# Substitutions in a minibinder against a fungal membrane protein

The starting design is a 77-residue helical minibinder set against the helices of an integral membrane protein from Leotiomyceta. The target sequence shown may be a single domain of that protein.

Target sequence: MTSQLGLHPSFAVIPLVSQSLTVFFAGVETTIFISFLRAAETDHAAVQRTARLWWKQWLPWGLSTIFAVTLPGICAGVYAARQLPSDSLEWKLYAAGAAFGSGHFLAGPTISKVIDKICDEEVEKSSETMKYIKRWLQVHTVRTLAADIPALFCFAYLVFGK

Starting design: MTEKEKYLEAIVEQAEDPDKDALEVISEFHEIILSGELSPAEAFKYNSKIFLAILKLDEEDPDYQPFADLYGWDDDN

Backbone model:
Amino acid sequence: MTSQLGLHPSFAVIPLVSQSLTVFFAGVETTIFISFLRAAETDHAAVQRTARLWWKQWLPWGLSTIFAVTLPGICAGVYAARQLPSDSLEWKLYAAGAAFGSGHFLAGPTISKVIDKICDEEVEKSSETMKYIKRWLQVHTVRTLAADIPALFCFAYLVFGK
Amino acid sequence: MTEKEKYLEAIVEQAEDPDKDALEVISEFHEIILSGELSPAEAFKYNSKIFLAILKLDEEDPDYQPFADLYGWDDDN
Repeated sequence: MTSQLGLHPSFAVIPLVSQSLTVFFAGVETTIFISFLRAAETDHAAVQRTARLWWKQWLPWGLSTIFAVTLPGICAGVYAARQLPSDSLEWKLYAAGAAFGSGHFLAGPTISKVIDKICDEEVEKSSETMKYIKRWLQVHTVRTLAADIPALFCFAYLVFGK
Repeated sequence: MTEKEKYLEAIVEQAEDPDKDALEVISEFHEIILSGELSPAEAFKYNSKIFLAILKLDEEDPDYQPFADLYGWDDDN
């Protein structure tokens, strides 16, 4: 379908790339924390300590990265939807993609609580840090499946659907 | 309440049930999104309900491990 009011159909590549990077980053994070769980089978105490100390240092970088890869897609989706008739399929896909991408942040309060537990020295003393790594992975998986991937579907359909 | 709304609320109820497979519930909702039957507002509303329901179970139920089979986890640890 051709764009209206100057929005070229290839504009959808922008949110598609943004959301593809978001999903890829989510996959990398999954592999990292599975690796913590597997390493803990070898030396549980050392891995708990490493995870606690590492997360404190990584958190600002992780947050910066997720905003850098996700926000362009959300903003581009909103911008594109505002250029299109609200009864068009393209409007629906750009708007839904932006809404799903924004849904990534619904897990923010929950994931902050889990991160606090991973970083908590008393949790490590109780040998429970890996329990909260598992909980982080569960929240992360829900977020990936319920927000990040549906957003990717919307933007991918704009590029590859007919 | 419309028939569509009844159907979507039933999916939300499945997401609230700790004995239902969360991956299957999410996948069923993805199929509805891809069908094009939902407005963006409807998609956001019900996606948020499903997402928050699963997050609530994860916070409140220490035995809830919705992806244990996917990752090969043992809940007894």

Binder helix 2 rests on target Phe100, Leu145, Pro150 and Phe153. Helix 3 runs across the site, from binder Pro40 beside target Trp91 to binder Asp58 and Glu59 beside target Arg135 and Thr110. The loop that follows lays binder Phe67, Tyr71 and Trp73 on a patch that includes target Ile34, Leu37, Gln138 and Thr141.

All structures and binding changes here are computed, not measured. Each step makes one substitution in the incumbent, the best design so far.

## Step 1: Y7F

What happens when binder Tyr7, in helix 1, loses its hydroxyl?

Prediction: Y7F leaves computed binding about the same, and the starting design remains the incumbent. Neither ring keeps a lasting contact with the target, which probably explains the indifference. A salt bridge appears elsewhere, between binder Glu59 and target Lys113, without a clear benefit.

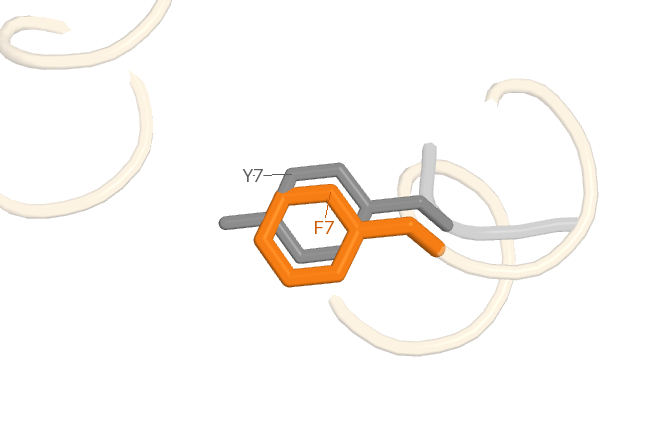
Close-up of Y7F, with the old side chain gray and the new one orange; target residues, blue in these close-ups, are too distant to appear here. These views use one predicted model apiece and draw its polar contacts as dashes; the discussion ignores those that don't recur across predictions.

## Step 2: N47H

How does histidine compare with binder Asn47 in helix 3?

Prediction: N47H is a predicted loss and is set aside. Asn47 lies against target Phe100 and hydrogen-bonds to the backbone of target Ala146. The variant cannot be placed reliably, so its contacts are unknown. Plausibly, the larger ring cannot reproduce the small amide's bonding geometry.

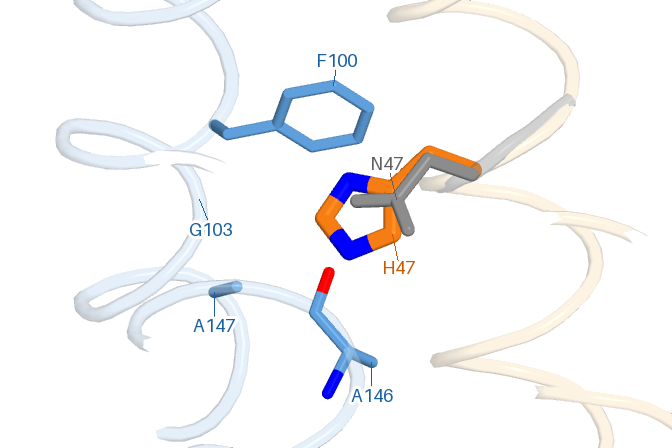
N47H beside target Phe100, Gly103, Ala146 and Ala147.

## Step 3: F44L

What follows when leucine replaces binder Phe44 in helix 3?

Prediction: F44L is computed to be neutral, so Phe44 stays. Both side chains rest on target Ala99, although binder Pro40 loses contact with target Ala95 in the variant. Covering this small nonpolar spot apparently does not require an aromatic ring.

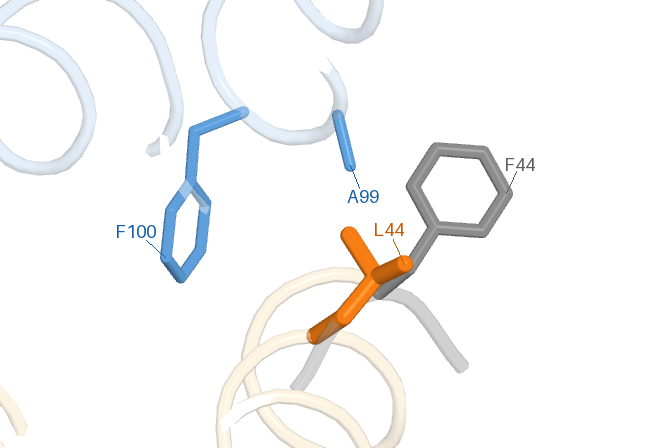
F44L with target Ala99 and Phe100.

## Step 4: L55M

How does flexible methionine fare in place of binder Leu55 in helix 3?

Prediction: L55M makes little predicted difference and is not kept. Leucine touches target Ala107 and Val139, while methionine keeps Ala107 and reaches target Thr110 instead of Val139. The exchange seems roughly even.

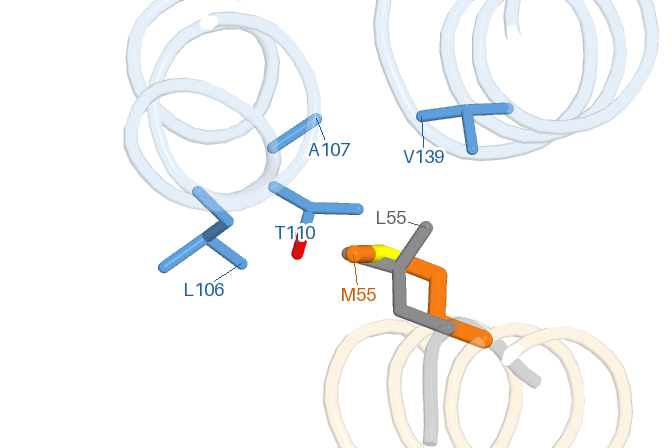
L55M among target Leu106, Ala107, Thr110 and Val139.

## Step 5: L34M

What does the same exchange do at binder Leu34 in helix 2?

Prediction: L34M is a comparable predicted binder, and the incumbent stands. Leucine sits against target Phe153, which methionine only grazes. A close fit there may contribute little.

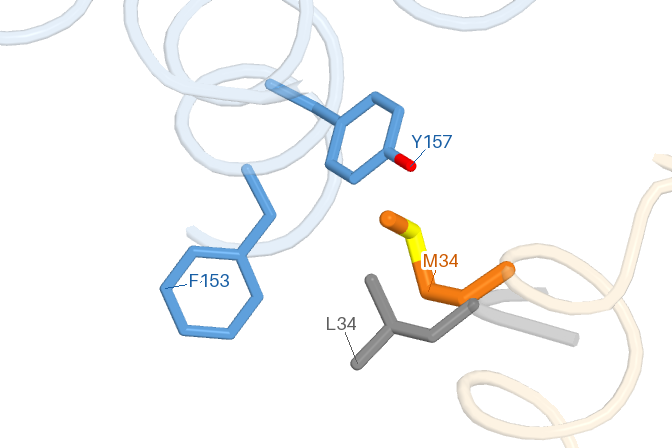
L34M near target Phe153 and Tyr157.

## Step 6: Y64T

What if binder Tyr64, in the loop after helix 3, becomes threonine?

Prediction: Y64T is computed to be unfavorable, so Tyr64 stays. The tyrosine only brushes target Gln138, and the variant's placement is uncertain. The contacts do not explain this loss, though an effect on loop shape is possible.

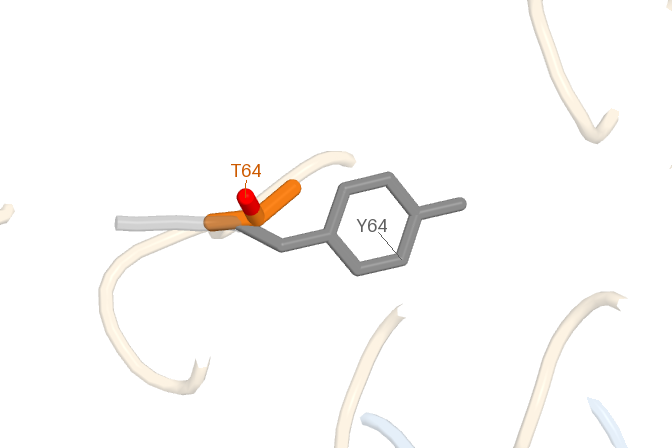
Y64T, with no target residue near enough to be drawn.

## Step 7: Q65D

What is the effect of aspartate in place of binder Gln65 in the same loop?

Prediction: Q65D gives a poorer predicted binder and is dropped. Gln65 has only a marginal contact with target Gln138, and no dependable arrangement emerges for the variant. Aspartate is shorter and negatively charged, but the contacts do not show why that matters.

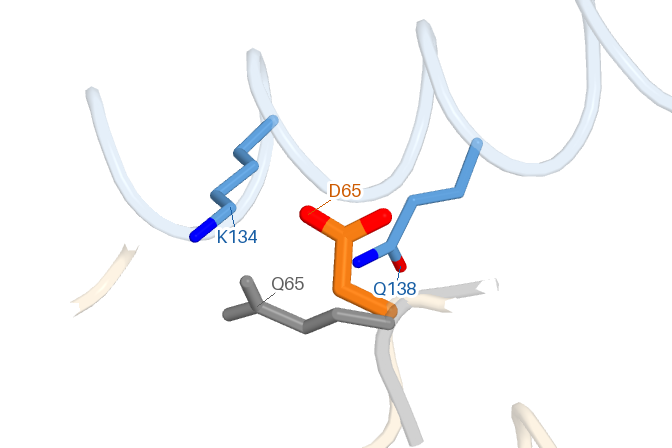
Q65D with target Lys134 and Gln138.

## Step 8: F67Y

What happens when binder Phe67, also in the loop, gains a hydroxyl?

Prediction: F67Y brings a predicted loss, and Phe67 is retained. Its ring nestles among target Gln138, Thr141, Val142 and Leu145. Burying a hydroxyl there without a bonding partner could be costly, although the variant is modelled too uncertainly to confirm this.

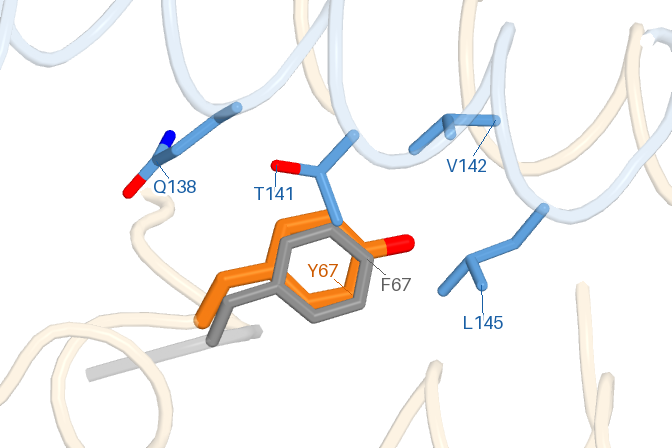
F67Y among target Gln138, Thr141, Val142 and Leu145.

## Step 9: Y71Q

How does glutamine compare with the binder's loop residue Tyr71?

Prediction: Y71Q is a poorer predicted binder and is discarded. Tyrosine lies against target Thr30, Ile34 and Thr141, and hydrogen-bonds to the last of these. Where glutamine would sit is unresolved. It can form hydrogen bonds too, but probably cannot replace the ring's broad surface and reach.

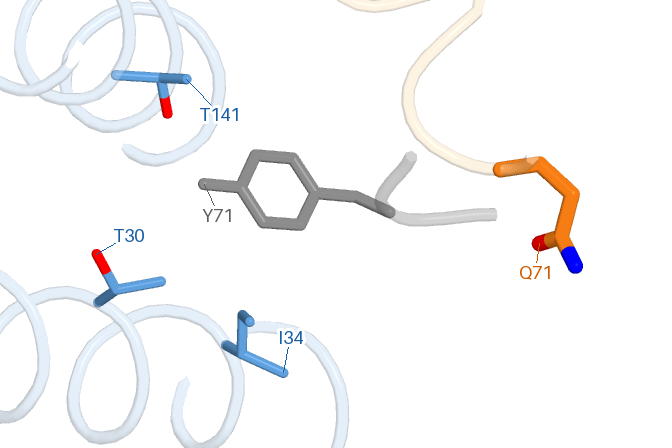
Y71Q laid onto the earlier design's pose, with target Thr30, Ile34 and Thr141.

## Step 10: I54A

What follows when binder Ile54 in helix 3 becomes alanine?

Prediction: I54A is computed to be unfavorable, leaving the incumbent in place. Isoleucine meets target Val142 in a nonpolar contact. The variant has no trustworthy bound model, but alanine's methyl group is probably too short to fill that space.

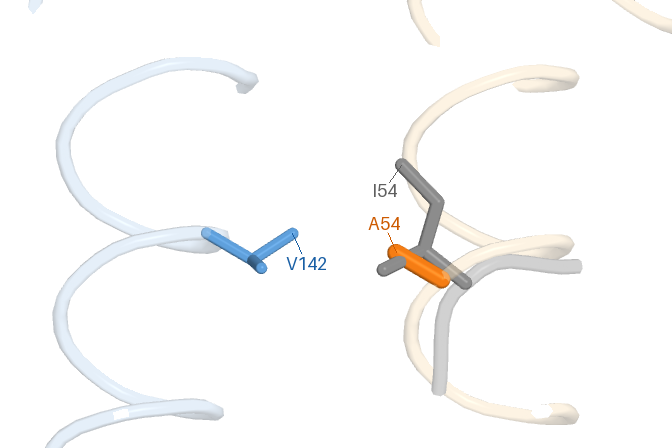
I54A opposite target Val142.

## Step 11: D58I

What does isoleucine do in place of binder Asp58, late in helix 3?

Prediction: D58I is a large predicted gain and becomes the incumbent. Aspartate forms a salt bridge with target Arg135 and a hydrogen bond with target Gln138. Isoleucine gives these up, keeps the backbone hydrogen bond to Arg135, and fits against both residues and target Val139.

Elsewhere, binder Leu55 reaches target Thr110, binder Glu59 pairs with target Lys113, and binder Asp61 gains a backbone hydrogen bond to target Arg135. The likely lesson is that arginine and glutamine have nonpolar stems. Together with valine, these can form a surface better suited to a hydrophobic side chain than to a charge that must shed water.

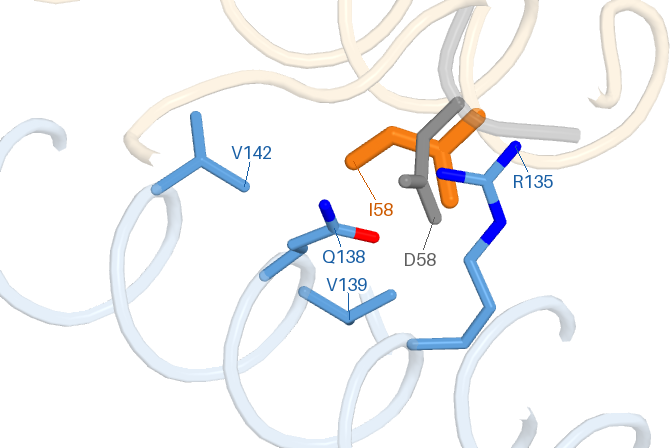
D58I with target Arg135, Gln138, Val139 and Val142.

## Step 12: F51I

With Ile58 in place, what if binder Phe51, midway along helix 3, becomes isoleucine?

Prediction: F51I is a better predicted binder and is carried forward with D58I. Both side chains touch target Leu106, Val142 and Ala146, but isoleucine trades target Ala107 and Arg143 for Gly103. Binder Leu55 shifts from target Thr110 to Val142, and binder Leu38 gains a backbone hydrogen bond to target Lys92. The smaller side chain may let the helix settle more snugly.

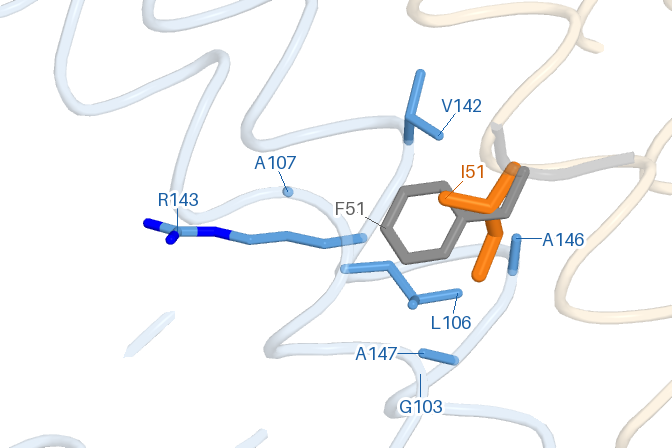
F51I amid target residues including Gly103, Leu106, Val142 and Ala146.

## Step 13: L34F

How does an aromatic ring fare in place of binder Leu34?

Prediction: L34F leaves predicted binding essentially level and is not adopted. Phenylalanine leans on target Phe153, as leucine does. Taken with L34M, this suggests a position that tolerates several nonpolar shapes.

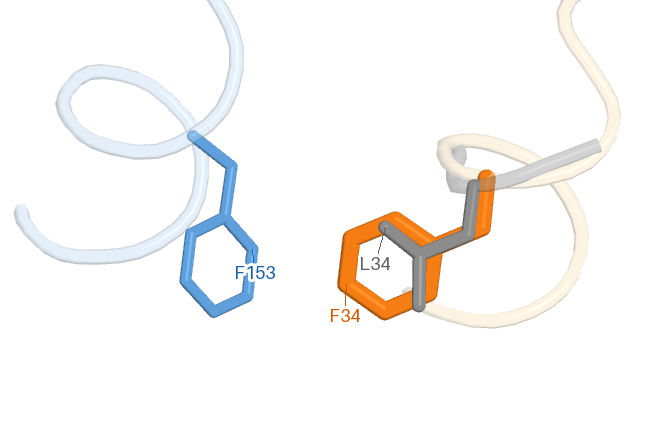
L34F beside target Phe153.

## Step 14: P62D

What happens when the binder's loop residue Pro62 becomes aspartate?

Prediction: P62D is computed to be neutral, so Pro62 stays. In the incumbent, proline just skims target Arg135, whereas aspartate forms a salt bridge with target Lys131. Competition from water may leave that pair with little net value.

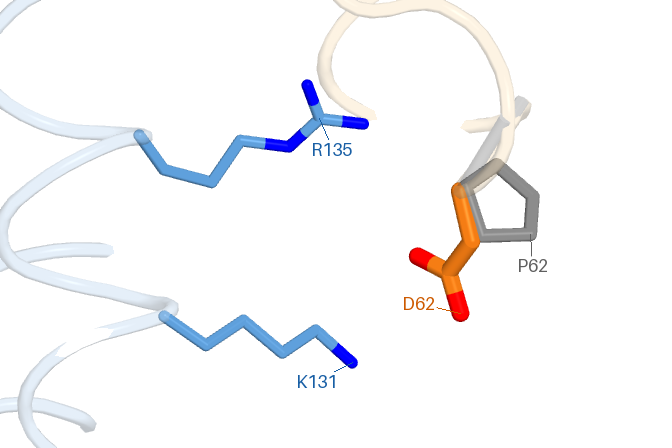
P62D with target Lys131 and Arg135.

## Step 15: I58K

What is the effect of lysine in place of binder Ile58?

Prediction: I58K is a predicted loss, and isoleucine is retained. Lysine still lies along target Arg135 and Gln138, but loses target Val139 and brings its positive charge near the arginine's. Backbone hydrogen bonds to Arg135 from binder positions 58, 61 and 64 also disappear. Repulsion probably contributes, yet aspartate also trails isoleucine, so the broader preference seems to be for nonpolar packing.

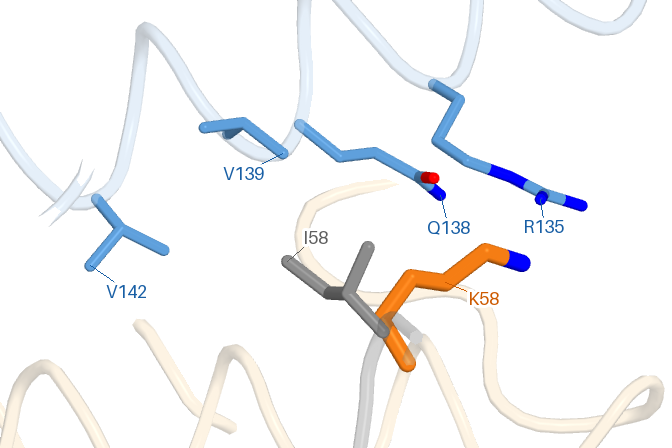
I58K among target Arg135, Gln138, Val139 and Val142.

## Step 16: P66V

How does valine compare with binder Pro66 in the loop?

Prediction: P66V is computed to be unfavorable and is set aside. Both residues touch target Gln138, but only proline has a backbone hydrogen bond to it. A backbone bond to target Arg135 also passes from binder Ile58 to Pro62. Proline's rigid ring may hold the loop in a shape suited to this surface.

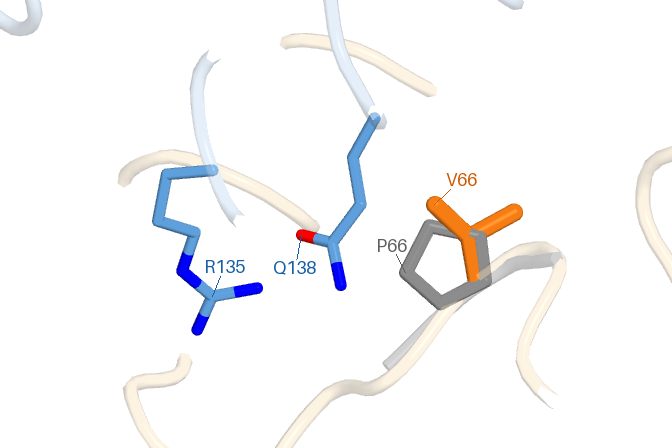
P66V near target Arg135 and Gln138.

## Step 17: Q65R

What follows when binder Gln65 becomes arginine?

Prediction: Q65R produces no clear predicted change, and the incumbent stands. In this incumbent, Gln65 hydrogen-bonds to target Gln138. Arginine loses that bond and approaches the similarly charged target Lys134, while binder Ile58 and Asp61 lose their backbone bonds to target Arg135. These changes look costly, so the contacts do not account for the even outcome.

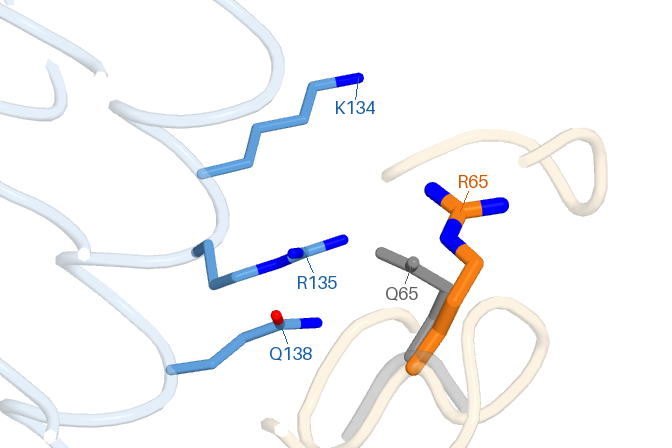
Q65R with target Lys134, Arg135 and Gln138.

## The final design and what the target wants

The best design carries D58I and F51I. It is a far better predicted binder than the start, and its interface is modelled with confidence.

Final design: MTEKEKYLEAIVEQAEDPDKDALEVISEFHEIILSGELSPAEAFKYNSKIILAILKLIEEDPDYQPFADLYGWDDDN

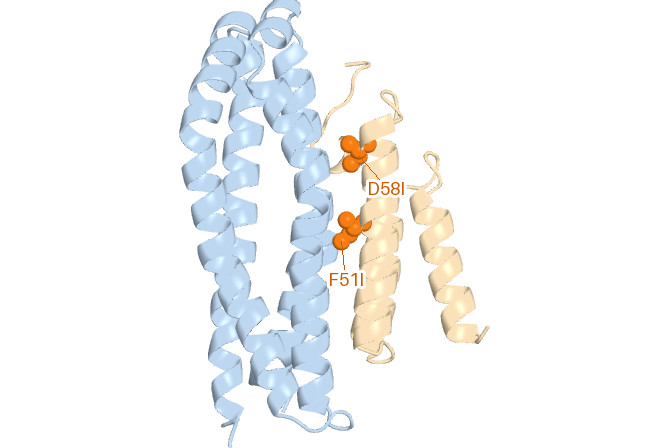
The whole final complex, with the target pale blue, the binder pale orange and the side chains that differ from the start as orange spheres.

The predictions favor an aliphatic stripe on binder helix 3. Ile51, Ile54, Leu55 and Ile58 together cover target Gly103, Leu106, Ala107, Val139, Val142 and Ala146. Isoleucine is preferred to phenylalanine at position 51, to alanine at 54, and to both aspartate and lysine at 58.

Around this stripe, they favor keeping binder Asn47, whose small amide reaches the target backbone, and Pro66, Phe67 and Tyr71, which fit the region around target Gln138 and Thr141. Binder Tyr64 also appears worth keeping. Binder Ile26, His30, Pro40, Glu59 and Trp73 contribute modelled contacts too, but no step tests them.

Binder positions 7, 34, 44 and 55 accept the nonpolar alternatives tried, while 62 accepts aspartate and 65 arginine, all without a predicted gain. An added salt bridge alone is no assurance of improvement. In the binder, the predictions argue against a charge at 58, histidine at 47, alanine at 54, threonine at 64, aspartate at 65, valine at 66, a ring hydroxyl at 67 and glutamine at 71.